The target is the transcriptional regulator MntR from Lentisphaerota, or possibly one domain of it: MNIINSDSIDNLSIVLQEYLETINTLCQYHDDDHAHTKQIAEAMNVSMPSVVDALISLSKYKLINYRARYPVTLTPQGKEIAKTLAARQRQLYDFFCNVLSLDKAYSEEIACKLEHIVDEKLRNRISEFNSFLKKEKDAPNLINRFKKNYESL

The starting binder is a minibinder of 92 residues: SLAKVMKLVGLVDKAKKDAEEALKEAGEPQDPDSIRAESGEQLKKFGMSAEEVYDEFKELAQEEDDPPLKHYIRIYKGQAKRMIKAMEKAKQ

This is the structural model for those sequences.
């Protein structure tokens, strides 16, 4: 029996992580906290058979509740993992946009692409650097000088 | 804001539903590209082109800092982009 938690998220394939994030997002903005398979297919821009295969896999990991012809819901574990994935993407976005001063659209795109590749070691180092910058009185001035010198990016 | 996002999402969803019904009543195919192209035409009933809807979602995504809402906006931006592509394909 495969149990997935925040420490073992990387055991899910990149594609399954994307499905879980998409399902969570769709669930958040529906009245009864569920996602229809047709909505998932359109969101992911994939065929319905591909969606079904992914849902079967996520159900085996106990991350979603799935039955044919019924809307999809997240288990509590599925919600927790989806929140962890969103937080990882936000961390990368903030680093690229607010520390490296890259534009918002580029920062969003690259954070989305890299989120599934970045390992725990790199994530922790970025988090430590962000915490260091928050304590440093001169960090806002330093970052602003960096931005002004290279803002054409 | 959330209210503006949900209004625009509602227009897209209704356009898709109306497109599905229009194609069904006409006996036309229900493939994804046919639905996307017809959805773009249905948006015109609400005073918006698919390009305008795409641009609105693009701006909303750039302005939004809340990750789940930002992701939701990107999902619908993608749908609008695919409507544009399907409409262009239908002209050829």
């Amino acid at each position: 029996m495969n149990i997935i938690n925040s420490d073992s998220i990387d055991n899910l394939s990149i594609v399954l992580q994307e499905y879980l994030e998409t399902i969570n997002t769709l669930c958040q903005y529906h009245d009864d906290d569920h996602a229809h398979t047709k909505q998932i297919a359109e969101a992911m821009n994939v065929s319905m058979p591909s969606v079904v295969d992914a849902l079967i896999s996520l159900s085996k990991y106990k991350l979603i509740n799935y039955r044919a012809r019924y809307p999809v819901t997240l288990t509590p574990q599925g919600k927790e993992i989806a929140k962890t994935l969103a937080a990882r993407q936000r961390q990368l976005y903030d680093f690229f946009c607010n520390v490296l001063s890259l534009d918002k659209a580029y920062s969003e795109e690259i954070a989305c692409k890299l989120e599934h590749i970045v390992d725990e070691k790199l994530r922790n180092r970025i988090s430590e650097f962000n915490s260091f910058l928050k304590k440093e009185k001169d960090a806002p001035n330093l970052i602003n000088r960096f931005k002004k010198n290279y803002e054409s990016l | 804001s959330l209210a503006k996002v949900m209004k625009l999402v509602g227009l897209v969803d209704k356009a898709k539903k109306d497109a599905e019904e229009a194609l069904k009543e006409a006996g036309e195919p229900q493939d994804p590209d046919s639905i996307r192209a017809e959805s773009g035409e249905q948006l015109k009933k609400f005073g918006m082109s698919a390009e305008e809807v795409y641009d609105e979602f693009k701006e909303l995504a750039q302005e939004e800092d809340d990750p789940p809402l930002k992701h939701y906006i990107r999902i619908y931006k993608g749908q609008a982009k695919r409507m544009i592509k399907a409409m262009e394909k239908a002209k050829q």

The site combines a patch formed by target T25, Y29 and A43 with charged residues including K38, E42, R90 and E108. Binder helix 4 supplies most of the contacts, laying L69, H71, Y72 and I75 over the patch and pairing R74 with target E108 and R82 with target E42. From helix 2, binder R36 also engages E42, while on helix 1 binder L2 meets target Y29 and binder E20 pairs with target K38.

All structures and changes in binding described here are computational predictions, and none has been checked by experiment. Each mutant is compared with its parent, the best design up to that point.

## Mutant 1: positions 2, 36, 69 and 82

L2->N/R36->E/L69->W/R82->K is computed to be strongly unfavorable. In the parent, both leucines pack on target Y29, and both arginines form salt bridges with target E42. The mutant has no reliable docked model. Placing a glutamate opposite E42 plausibly turns attraction into repulsion, but the other three mutations could also contribute.

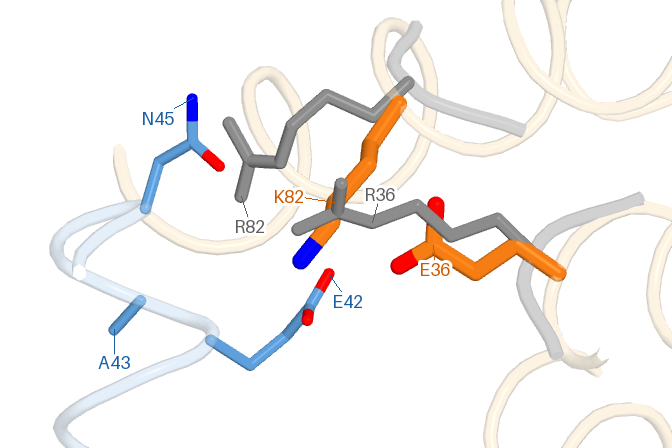
R82->K and R36->E, overlaid on the parent's pose near target E42, A43 and N45, with old side chains in gray, new ones in orange and target residues in blue. Here and below, any dashes link polar atoms that lie close in one sampled model; some don't hold up in repeat predictions, and the text doesn't count them.

## Mutant 2: positions 36, 65, 71 and 74

R36->M/D65->G/H71->F/R74->K is also computed to be highly unfavorable, and its placement on the target is uncertain. Methionine lacks the charge that binder R36 offers target E42, and phenylalanine cannot reproduce the hydrogen bond from binder H71 to target T25. Glycine may loosen the loop that contacts target R90, and lysine shortens the reach toward target E108. These effects cannot be separated.

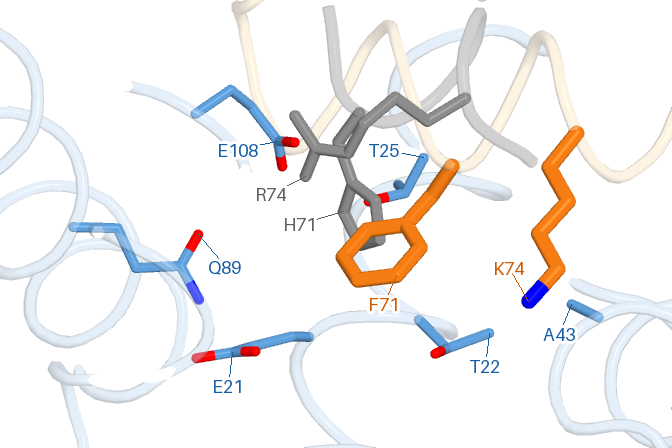
H71->F and R74->K with target E21, T22, T25 and E108.

## Mutant 3: position 36

On its own, R36->F is computed to be strongly unfavorable. The arginine's salt bridge with target E42 and hydrogen bond to target N45 give way to a ring with no persistent contact. Binder R82 also loses its hydrogen bond to the E42 backbone. This polar part of the site appears to need a positive hydrogen-bond donor, which may partly explain the two preceding results.

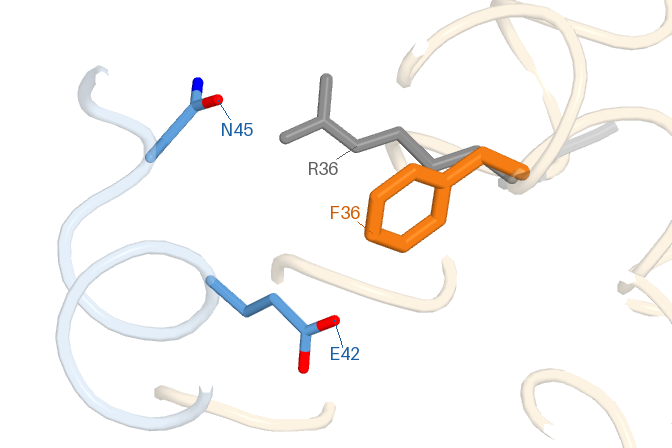
R36->F beside target E42 and N45.

## Mutant 4: positions 36 and 74

The double proline mutant R36->P/R74->P is computed to be very unfavorable. It yields no dependable binding mode. Both mutations remove an arginine paired with a target glutamate, E42 and E108 respectively. Both also fall within helices, where proline lacks the amide hydrogen needed for regular backbone bonding, so the fold itself may suffer.

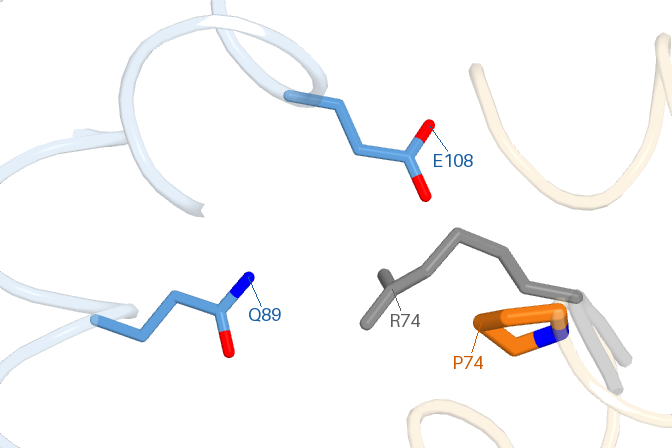
R74->P, overlaid on the parent's pose near target Q89 and E108.

## Mutant 5: position 67

P67->D is computed to be strongly unfavorable. The proline, at the start of helix 4, packs on target R90. Although an aspartate might be expected to pair with that arginine, no convincing complex emerges. The position may depend on nonpolar contact with the arginine's long side chain, making a short, charged residue a poor substitute.

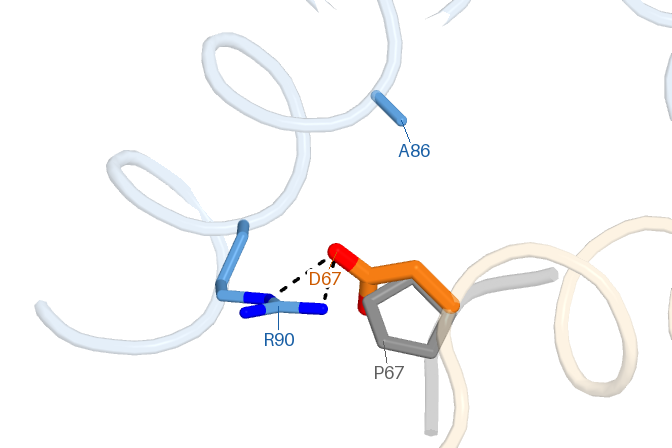
P67->D near target A86 and R90.

## Mutant 6: positions 67 and 72

P67->L/Y72->L is computed to be favorable and becomes the parent. Binder L67 keeps the contact with target R90 and extends it to Y93 and E108, while binder L72 packs on target T25 and Y29 as the tyrosine did. Binder L2 loses touch with target Y29, and binder H71 with target T22. The broader nonpolar packing at 67 is a likely source of the gain and fits the aspartate result, although neither leucine is tested alone.

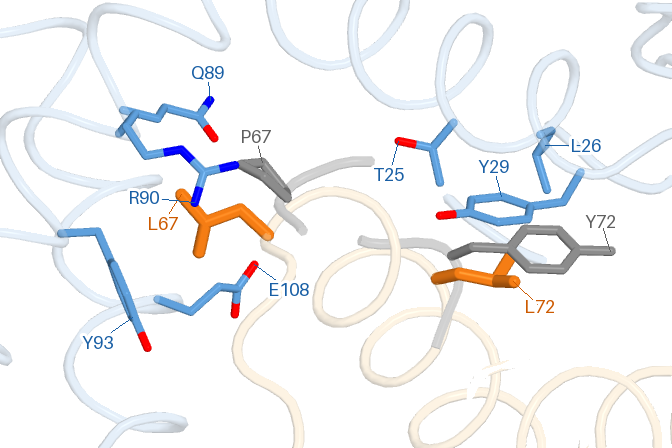
Y72->L and P67->L among target T25, Y29, R90, Y93 and E108.

## Mutant 7: position 70

The single mutation K70->Q is computed to be favorable and is carried forward. In the parent, the lysine packs on target Y93, K104 and E108 and hydrogen-bonds to the K104 backbone, whereas the glutamine retains only the packing on E108. Elsewhere, binder L2, D66 and P68 all gain contacts with target Y29. The local contacts do not explain the improvement, but a neutral side chain beside K104 may let the binder settle better around Y29.

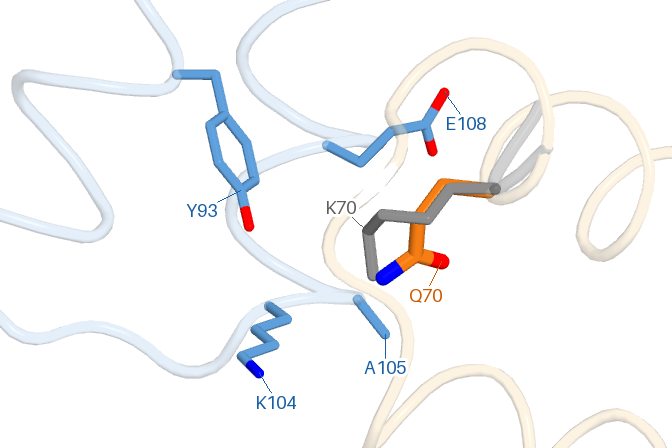
K70->Q with target Y93, K104, A105 and E108.

## Mutant 8: positions 32 and 46

P32->Q/F46->M is computed to be about neutral, so the parent stands. Neither original helix 2 residue makes a lasting contact with the target, nor does the methionine. Binder Q32 adds a hydrogen bond to the backbone of target V46, and binder Q62 engages target D103, while binder D65 stops packing on target K104. New hydrogen bonds need not bring a net gain, since they often replace bonds to water.

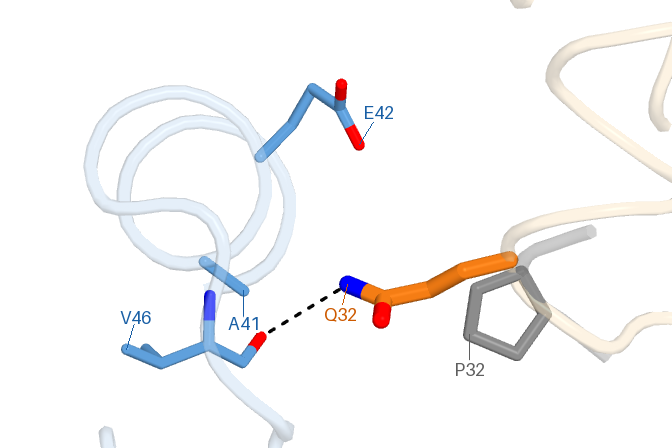
P32->Q near target A41, E42 and V46.

## Mutant 9: position 70

Q70->D is computed to be highly unfavorable. The glutamine packs on target E108, and with aspartate in its place the binder cannot be positioned reliably. Repulsion between the two carboxylates is a reasonable inference, as is aspartate's weaker preference for helices. Both explanations fit the acceptance of lysine and glutamine here.

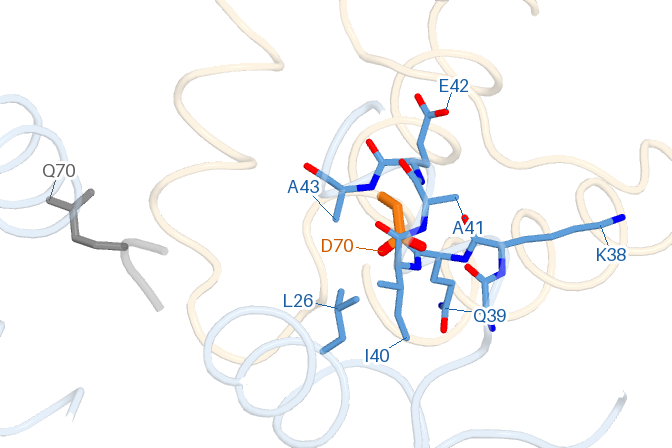
Q70->D, overlaid on the parent's pose, with target residues including L26, K38, Q39 and E42.

## Mutant 10: positions 13, 20, 68 and 76

The combination D13->S/E20->R/P68->A/Y76->S is computed to be strongly unfavorable. Binder D13, E20 and Y76 only graze the target in the parent, while P68 packs on target Y29. In the mutant the binder shifts: A68 meets target T25, S13 meets target E42, and R20 and S76 find no stable partner. Binder Q79 gains contacts with target N45, but binder M6 leaves Y29 and binder R36 loses both E42 and N45. The loss at R36 recalls mutant 3, though the mutation responsible is unknown.

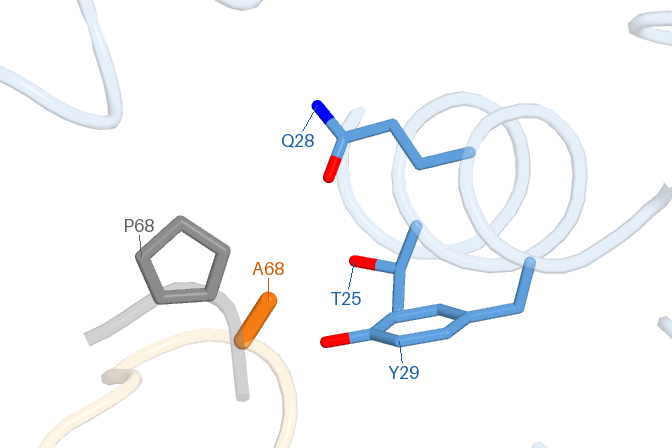
P68->A with target T25, Q28 and Y29.

## Mutant 11: positions 16, 32, 68 and 77

K16->L/P32->Q/P68->D/K77->R is computed to be favorable, and all four mutations pass into the new parent. Binder D68 packs on target Q28 as well as Y29, and Q32 again bonds to the backbone of target V46. L16, like the lysine before it, only brushes target E42, and R77 gains marginal contact with target A105 and E109. Binder D13 and Q62 form hydrogen bonds to target H30 and D103, respectively, while the D65 packing on target K104 and the D66 bond to target Y29 disappear.

Aspartate suits the first turn of a helix, so D68 may help both structurally and through its wider contact. No single mutation can be credited, however, and Q32 has already appeared in a neutral mutant.

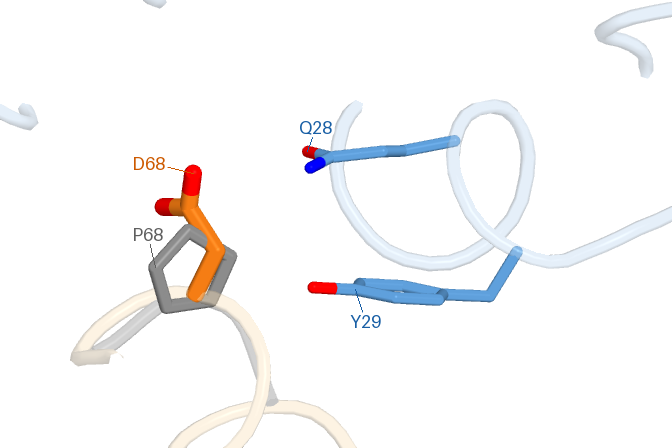
P68->D against target Q28 and Y29.

## Mutant 12: positions 61 and 64

A61->D/E64->Q is computed to be unfavorable. On helix 3, binder D61 packs on target A105, which the alanine scarcely reached, and loop residue 64 remains at the margin of target Y93 and K104. Farther along, binder D68 loses target Q28, and the backbone of binder L69 loses its hydrogen bond to target Y29. A small local gain seems to come at the expense of the seating of helix 4.

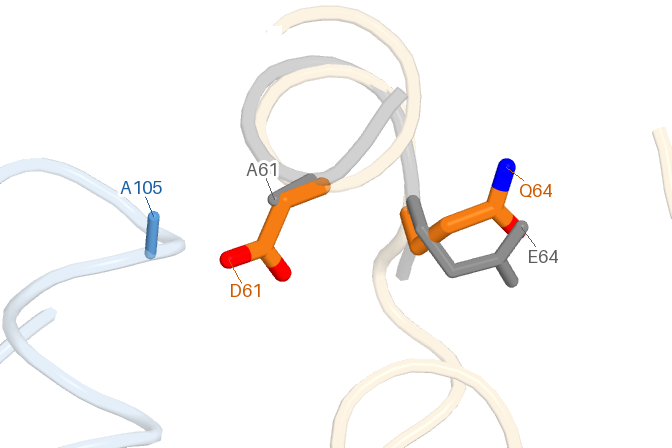
A61->D and E64->Q with target A105.

## Mutant 13: positions 79 and 89

Q79->A/K89->R is computed to be essentially neutral and is not retained. Binder A79 still packs on target E42, suggesting that the glutamine's amide adds little, and position 89 stays clear of the target with either residue. The hydrogen bond from binder Y76 to target H30 is lost without evident cost.

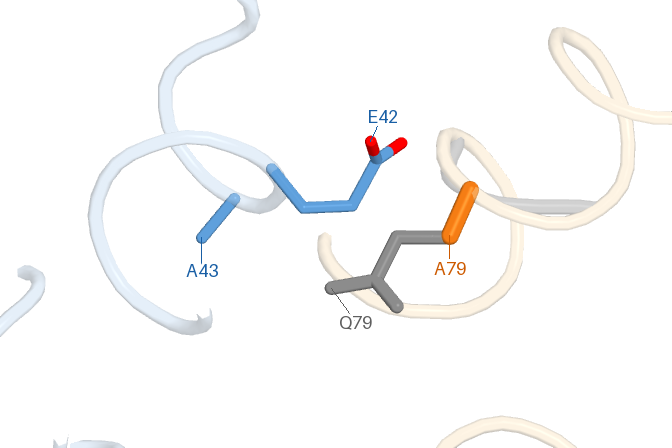
Q79->A beside target E42 and A43.

## Mutant 14: position 66

Although it adds only a methylene group, D66->E is computed to be strongly unfavorable. The aspartate, in the loop before helix 4, makes slight contact with target Y29, and the glutamate makes no consistent contact. Binder Q62 loses target D103, and the L69 backbone bond to target Y29 breaks, as in mutant 12. Aspartate often caps the start of a helix, a role glutamate fills poorly, so D66 may serve mainly to position its neighbors.

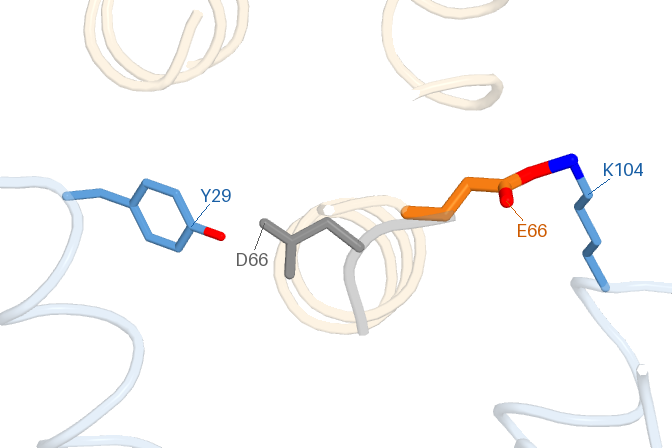
D66->E with target Y29 and K104.

## Mutant 15: position 68

For D68->E, the effect is computed to be negligible, and the aspartate stays. Packing on target Q28 and Y29 is exchanged for a hydrogen bond to Q28, while binder D66 regains its bond to Y29. The lengthening that is costly at 66 is thus tolerated at 68, perhaps because this side chain has less of a structural role.

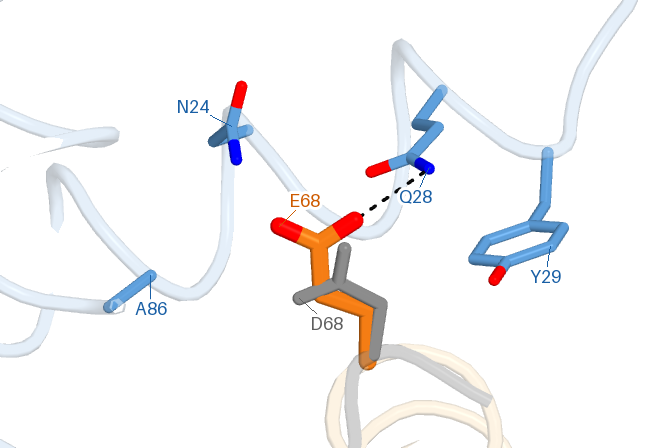
D68->E near target N24, Q28 and Y29.

## Mutant 16: position 76

Y76->R is computed to be roughly neutral and is not adopted. The tyrosine packs on and hydrogen-bonds to target H30, whereas the arginine merely skims target Q39. The contacts of binder D13 with H30 and binder Q62 with target D103 also vanish. These interactions appear dispensable, which points to the disturbance near Y29 as the likelier problem in mutant 14.

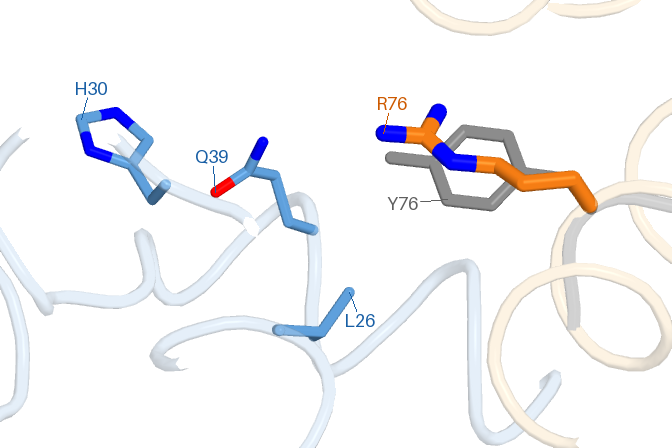
Y76->R with target L26, H30 and Q39.

## The resulting design

The best design overall is mutant 11, which carries K16->L/P32->Q/P67->L/P68->D/K70->Q/Y72->L/K77->R. Its interface is modelled with confidence, and its predicted binding is far more favorable than that of the starting design.

Its sequence is: SLAKVMKLVGLVDKALKDAEEALKEAGEPQDQDSIRAESGEQLKKFGMSAEEVYDEFKELAQEEDDLDLQHLIRIYRGQAKRMIKAMEKAKQ

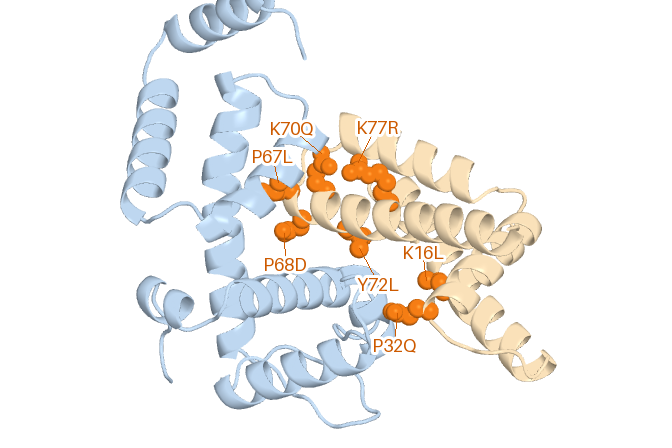
The whole final complex, with the target in pale blue, the binder in pale orange and side chains that differ from the start as orange spheres.

The predictions favor a binder whose helix 4 lays nonpolar side chains across the target: L67 on R90, Y93 and E108, and L69, L72 and I75 over the T25, Y29 and A43 patch. Binder H71 adds a hydrogen bond to T25. The L69 backbone bond to Y29 seems worth preserving, together with the short aspartate at 66 that may position it.

Around this core, the preferred design meets target glutamates with arginines, R36 and R82 at E42 and R74 at E108. The evidence is clearest for R36, since the other two are changed only alongside it. Neutral glutamine is favored over lysine at binder position 70, while 68 accepts either acidic residue and 76 and 79 allow some variation.

The models argue against replacing R36, placing aspartate at 67 or 70, and lengthening D66. They also caution against mid-helix prolines and against peripheral changes that pull the binder away from target Y29 or E42.